# Side-chain swaps in a minibinder against ribosomal protein uS9

The starting design was a 63-residue minibinder with three strands and a helix, modelled against the bacterial small ribosomal subunit protein uS9. It sat with its strands against a largely helical surface of the target.

Target sequence: MDDRTYATGRRKEAIAKVWIRPGQGEIIVNNKEMGAYFNRKTAEMVVRQPMVLTETLTSVDIKATVLGGGLSGQAGALRLGISKALMFSNPDFRAPLKKAGFLTRDSRKVERKKYGRPGARKRFQFSKR

Starting design: QKKYFLERKTIDVRGLSEEEKKKKIQEVVKKAKEFAKKNNYFVLIIITEDEDEVTIYIYFEEQ

The predicted pose of the binder on its target:
């Protein structure tokens, strides 16, 4: 059964349309595998963050279309759209997604309100390369 | 298929100053980064906080 959950996300000039369903962890963006579309590890990880947080990396499939803005804005728009779709599919995900700031367009504003954390301004860090 | 694994660490921060809280978070983040470097893992760290606790989600990906 094609039981997709739909949501949209926006960041700056970028718009993402997102469909999710139970699956095996496939992520297709503009008809390409997500890594091939962005060709940038930092953008890939922005997109993966909601699934890392909700532990759904291998249990949902995602199809998305993105347009407008640059790749960074598109990754942010996609993260917001995925986060909304996850929340719609399972309301228990709302609290952790909200705490992480993944349910707001202006995640920098949310980060600034949390003091004393080394990663609060970024919420994530990449350690190499 | 590349293998990945997740860790979740929770820190009770009730009664800690902002400086003490920051130091505890930095210790966890530093250890995660050192572990990733030693094993040649890619690492993603997500930190959420409320008044009582800090939760640190750590994603490691083999390369």
């Amino acid at each position: 059964m094609d039981d997709r959950t739909y949501a949209t996300g926006r960041r700056k000039e970028a718009i993402a349309k997102v469909w999710i369903r139970p699956g095996q962890g496939e992520i297709i963006v503009n008809n390409k595998e997500m890594g091939a579309y962005f060709n940038r590890k930092t953008a890939e990880m922005v997109v993966r963050q909601p699934m890392v947080l909700t532990e759904t990396l291998t249990s949902v499939d995602i199809k998305a279309t993105v347009l407008g803005g640059g790749l960074s804005g598109q990754a942010g728009a996609l993260r917001l759209g995925i986060s909304k779709a996850l929340m719609f599919s399972n309301p228990d995900f709302r609290a952790p997604l909200k705490k992480a700031g993944f349910l707001t367009r202006d995640s920098r504003k949310v980060e600034r309100k949390k003091y004393g954390r080394p990663g609060a301004r970024k919420r994530f860090q990449f350690s190499k390369r | 298929q590349k293998k990945y694994f997740l860790e979740r660490k929770t820190i009770d921060v009730r009664g800690l100053s902002e400086e003490e809280k920051k130091k505890k978070i930095q210790e966890v983040v530093k250890k995660a980064k050192e572990f990733a470097k030693k094993n040649n893992y890619f690492v993603l760290i997500i930190i959420t906080e409320d008044e009582d606790e800090v939760t640190i989600y750590i994603y490691f990906e083999e390369q």

The binder's second strand laid Phe42, Leu44, Ile46 and Thr48 across the target helices, with Tyr4 of the first strand and Tyr57 and Tyr59 of the third alongside. Binder residues Arg8, Asp50 and Glu61 formed salt bridges with target residues Glu55, Lys99 and Lys41, respectively.

All structures and outcomes described here were computed predictions, not laboratory measurements. Each variant was made from the best design so far, called the baseline, and compared with it.

## Salt bridges on the first and third strands

The first variant changed binder glutamate 61 to lysine, at a third-strand position that had paired with target Lys41. With this swap, the complex was predicted to form far less readily. The binder could not be placed reliably, so its new contacts were unknown. The likely cause was charge reversal, which would turn an attraction to Lys41 into a repulsion.

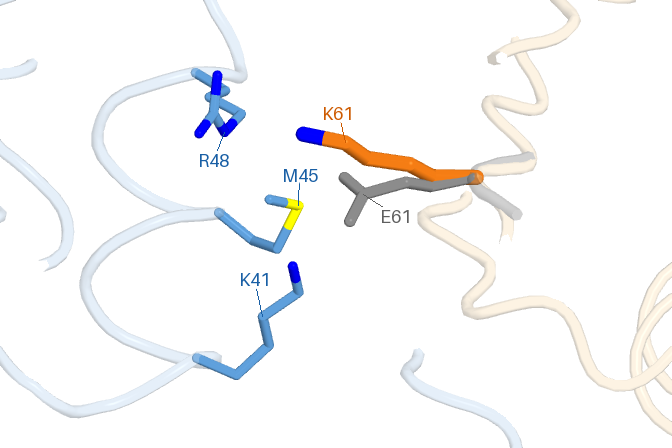
Glutamate 61 (gray) to lysine (orange), overlaid on the earlier pose, with target Lys41, Met45 and Arg48 in blue. Each close-up shows one of several predicted models, with close polar atoms joined by dashes; the text goes by what most predictions agree on, which may be fewer bonds.

On the binder's first strand, arginine 8 to methionine replaced the partner of Glu55, a target loop residue. Next to the baseline, this variant was predicted to bind far worse. No dependable pose emerged. Methionine is long and flexible but uncharged, so the loss probably reflected the missing salt bridge.

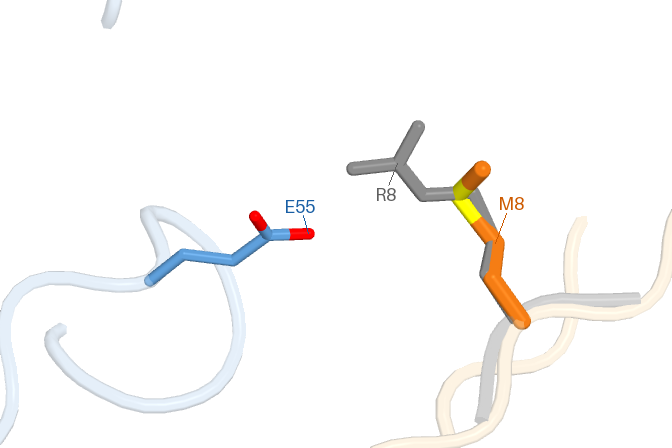
Arginine 8 to methionine, overlaid on the earlier pose beside target Glu55.

## The second strand and the helix

Binder isoleucine 47 to glutamate altered a second-strand residue that had only grazed target Arg123. With glutamate in place, the binder roughly matched the baseline in predicted binding, and the swap was not kept. The binder moved, and Glu47 lightly brushed target Lys122, Arg123 and Gln125. An acid might suit this basic stretch, but it formed no salt bridge, which may explain the lack of gain.

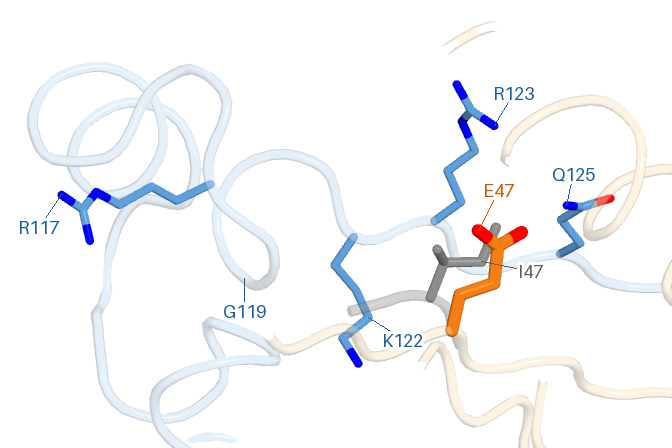
Isoleucine 47 to glutamate, with target Lys122, Arg123 and Gln125.

The next variant combined isoleucine 25 to methionine, in the binder's helix, with isoleucine 45 to serine, on its second strand. Ile25 had made no consistent target contact, and Ile45 had just reached target Phe124. Of variant and baseline, the variant was the weaker predicted binder, and its placement was uncertain. Replacing two isoleucines may have loosened the binder's own packing, although neither swap could be singled out.

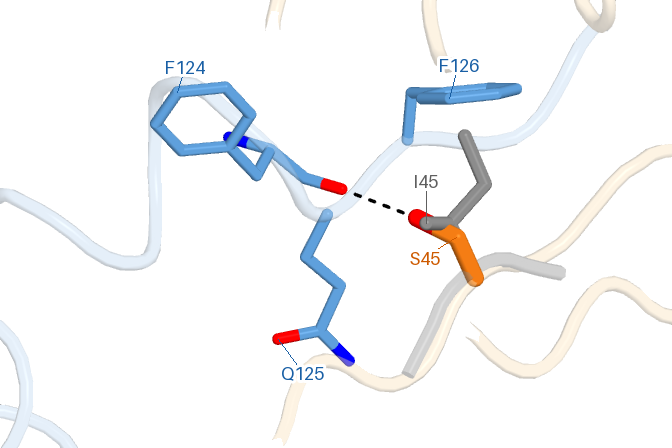
Isoleucine 45 to serine, with target Phe124, Gln125 and Phe126.

Binder isoleucine 45 to tryptophan then put a large ring at the same marginal contact with target Phe124. The computed effect on binding was about flat, and isoleucine stayed. In an altered pose, Trp45 rested against target Gln125, and binder Val43 gained a backbone hydrogen bond with the backbone of target Ser127. The site apparently had room for bulk without rewarding it.

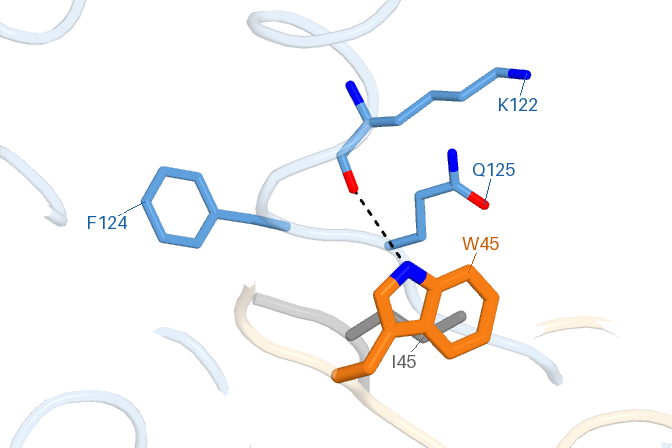
Isoleucine 45 to tryptophan, with target Lys122, Phe124 and Gln125.

Glutamine 26 to glutamate changed a binder helix residue that had no lasting contact with the target. Introduced into the baseline, it produced a predicted gain in binding and was carried forward. The binder settled differently, but Glu26 also lacked a regular partner, so direct contacts did not explain the gain. Added negative charge may have suited the positively charged target at longer range.

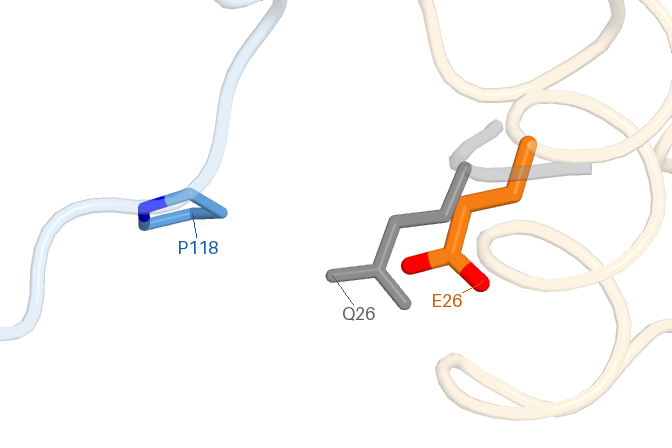
Glutamine 26 to glutamate, with target Pro118.

## The tyrosines and the amino terminus

Binder tyrosine 57 to aspartate replaced a third-strand ring that had lain against target Leu53. After this swap, the complex was expected to form far less readily, and no reliable arrangement was found. A short, charged side chain would probably cover the leucine poorly and be costly to bury. Aspartate also tends to be unfavorable in strands.

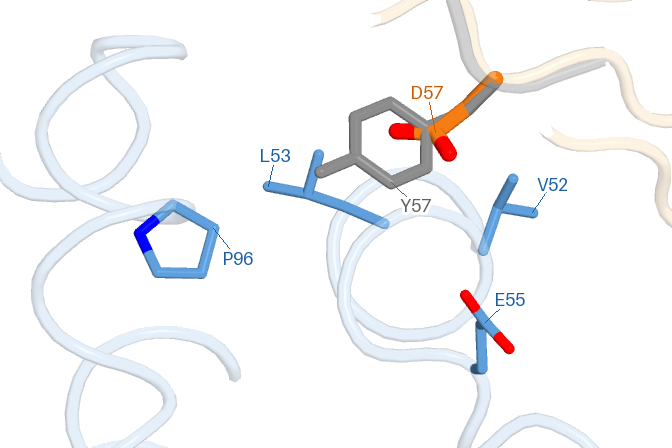
Tyrosine 57 to aspartate, overlaid on the earlier pose, with target Val52, Leu53, Glu55 and Pro96.

Near the binder's amino terminus, lysine 2 to tyrosine removed a positive charge that had sat close to another, target Lys41. Compared with the baseline, the variant bound worse in the prediction. Its pose was unresolved, and the earlier contacts offered no explanation, since relieving a repulsion would ordinarily help.

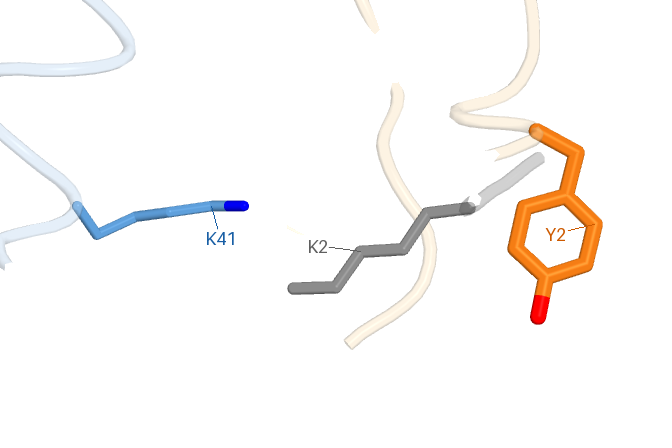
Lysine 2 to tyrosine, overlaid on the earlier pose near target Lys41.

Binder tyrosine 4 to phenylalanine took the hydroxyl off a first-strand ring that had rested on target loop residues Leu57 and Thr58. With phenylalanine in place, the binder was predicted to outperform the baseline, and it became the new one. Phe4 kept both contacts, while binder Phe42 gained one with target Lys128. A fully nonpolar ring may have been easier to bury beside Leu57.

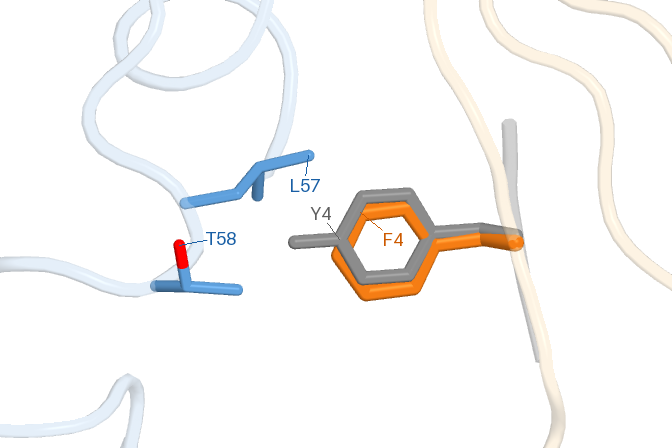
Tyrosine 4 to phenylalanine, with target Leu57 and Thr58.

The equivalent swap on the binder's third strand, tyrosine 59 to phenylalanine, involved a ring that had contacted target Met45, Arg48, Val52 and Leu57. Variant and baseline were predicted to bind about equally, so tyrosine was retained. The binder repositioned, bringing Phe59 against target Gln49, Val52 and Phe102.

Elsewhere, binder Phe4 exchanged target Thr58 for Arg48, binder Leu6 exchanged target Val52 and Leu57 for Leu53, and binder Glu53 gained a salt bridge with target Lys99. These gains and losses apparently cancelled.

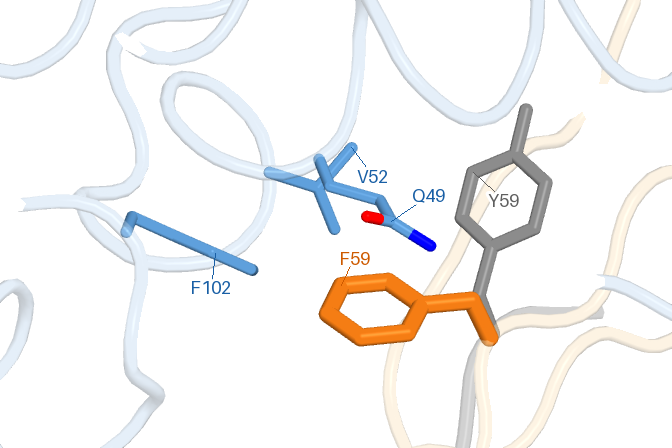
Tyrosine 59 to phenylalanine, with the earlier binder overlaid on the new pose beside target Gln49, Val52 and Phe102.

## The helix and the middle of the sheet

Lysine 22 to arginine conserved the charge of a binder helix residue without a regular target partner. The computed outcome was essentially neutral for binding, and the baseline stood. Arg22 likewise made no persistent contact, so the interface probably sensed little difference.

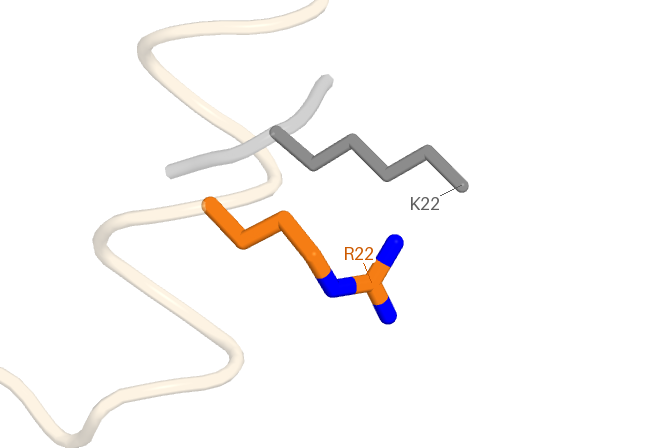
Lysine 22 to arginine, with no target residue near enough to be drawn.

Lysine 22 to arginine was then paired with leucine 44 to methionine, on the binder's second strand. In the baseline, Leu44 had touched target Met45, Gln49 and Phe126. Together the swaps produced a gain in predicted binding, and both were kept. Met44 lay against target Met45, Gln49 and Val52, binder Asp50 gained packing against target Lys99, and Arg22 remained unengaged. Because the arginine alone had been neutral, the methionine was the likelier contributor, perhaps because its flexible, unbranched chain fitted the target helix more closely.

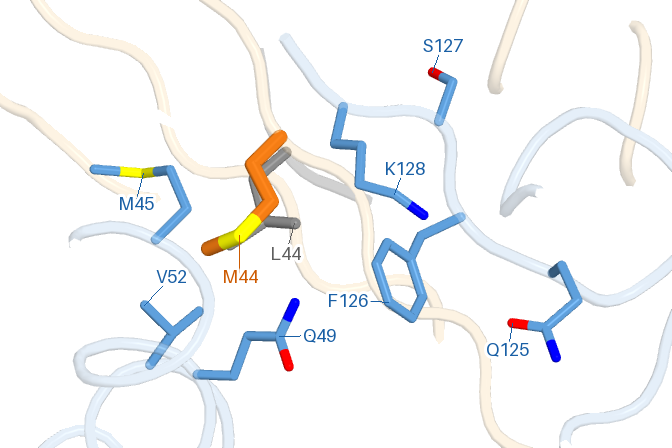
Leucine 44 to methionine, with target residues including Met45, Gln49, Val52 and Phe126.

## Sheet positions facing the target helices

Another variant joined binder threonine 48 to glutamate with tyrosine 59 to tryptophan. Thr48 had met target Lys99 and Ala100, and Tyr59 had lain among target Met45, Arg48, Val52 and Leu57. With both swaps, the complex was predicted to form far less readily, and no trustworthy pose was obtained. Tryptophan may have crowded a site that accepted tyrosine or phenylalanine, or glutamate may have been partly buried despite the nearby lysine. The two effects could not be separated.

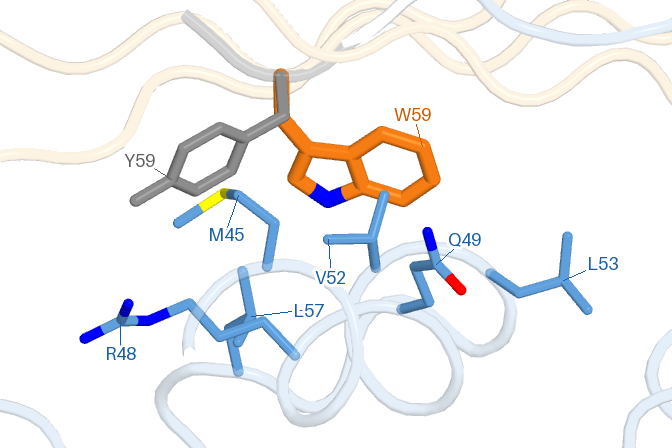
Tyrosine 59 to tryptophan, overlaid on the earlier pose, with target residues including Met45, Arg48, Val52 and Leu57.

Binder glutamate 61 to aspartate shortened the acid that had paired with target Lys41. Relative to the baseline, this variant was modelled as binding worse. Asp61 still formed the salt bridge, so the contacts alone did not account for the loss. Taken with the earlier lysine swap, the result suggested that reach mattered here as well as charge.

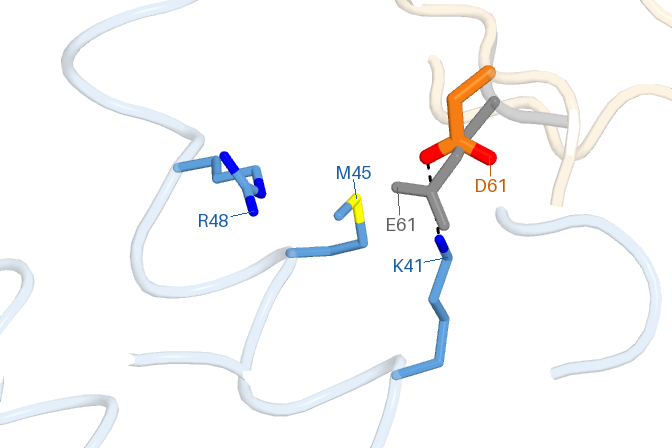
Glutamate 61 to aspartate, with target Lys41, Met45 and Arg48.

Binder leucine 6 to alanine was tested together with threonine 48 to methionine. Leu6, on the first strand, had contacted target Val52 and Leu57, while Thr48 had sat against target Lys99 and Ala100. With the pair in place, the binder outperformed the baseline in predicted binding and replaced it.

Met48 kept the threonine's partners and also reached target Leu53 and Lys122, whereas Ala6 only skimmed target Leu57. Binder Asp50 lost its packing against target Lys99, and binder Glu61 came near the similarly charged target Glu44. The longer nonpolar chain at position 48 may have outweighed these costs, or the small alanine may have eased the fit; neither was tested alone.

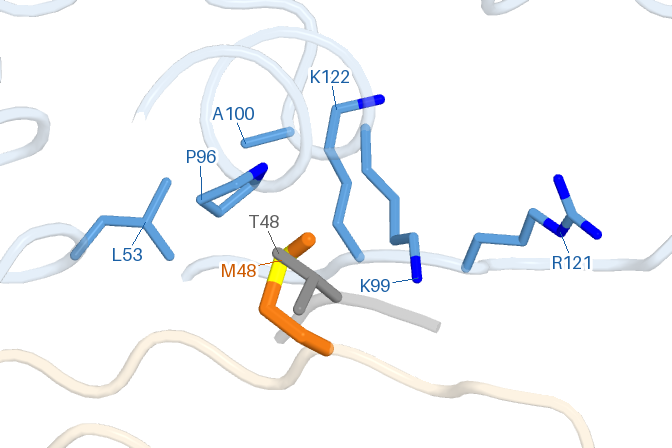
Threonine 48 to methionine, with target residues including Leu53, Lys99, Ala100 and Lys122.

Binder tyrosine 57 to methionine replaced a ring that by then covered target Val52 and Leu53. Set against the baseline, the variant was expected to bind more weakly. Met57 touched target Leu53 and Glu55 but no longer Val52. Both this loss and the larger one with aspartate were consistent with a broad aromatic ring covering the nonpolar patch best.

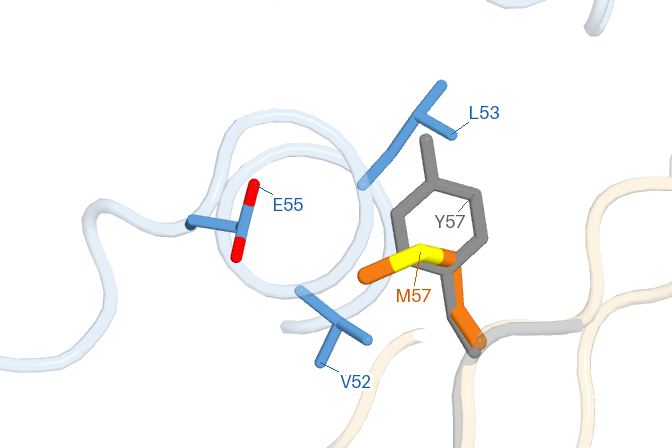
Tyrosine 57 to methionine, with target Val52, Leu53 and Glu55.

## The interface as a whole

The best design carried glutamine 26 to glutamate, tyrosine 4 to phenylalanine, lysine 22 to arginine, leucine 44 to methionine, leucine 6 to alanine and threonine 48 to methionine. It was predicted to bind far better than the starting design, with a confidently modelled interface.

Final design: QKKFFAERKTIDVRGLSEEEKRKKIEEVVKKAKEFAKKNNYFVMIIIMEDEDEVTIYIYFEEQ

Its second strand paired with the target's carboxy-terminal segment, with backbone hydrogen bonds from binder Val43, Ile45, Ile47 and Glu49 to target Ser127, Gln125, Arg123 and Arg121, respectively. Binder Glu49 also formed a salt bridge with target Arg123, and binder Lys33 a hydrogen bond with target Gln125. The original salt bridges were all present.

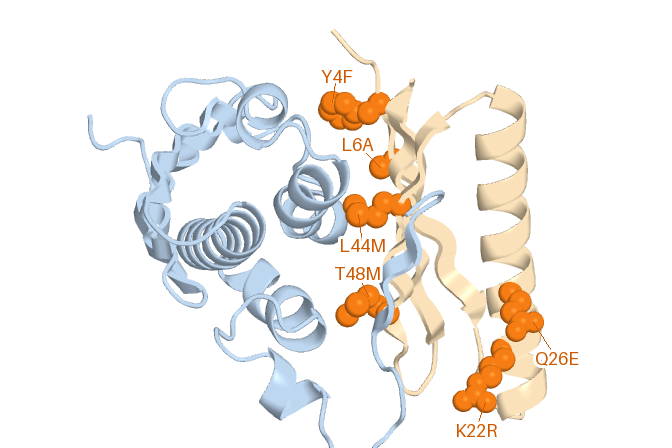
The final complex, with the target in pale blue, the binder in pale orange and side chains that differ from the start as orange spheres.

Overall, the predictions favored a binder that laid a nonpolar sheet face over target Met45, Val52, Leu53 and Leu57 while offering a strand backbone to the target's tail. On the binder, that meant aromatic rings at positions 4, 57 and 59, around the unchanged Phe42 and Ile46, and probably flexible methionines at 44 and 48, although each arrived with a second swap. They also favored binder Arg8 opposite target Glu55, a full-length Glu61 opposite target Lys41, and an acid at helix position 26. They disfavored removing the charge at binder position 8, reversing or shortening the acid at 61, losing the ring at 57, and placing tyrosine at 2, as well as combining Met25 with Ser45 or Glu48 with Trp59.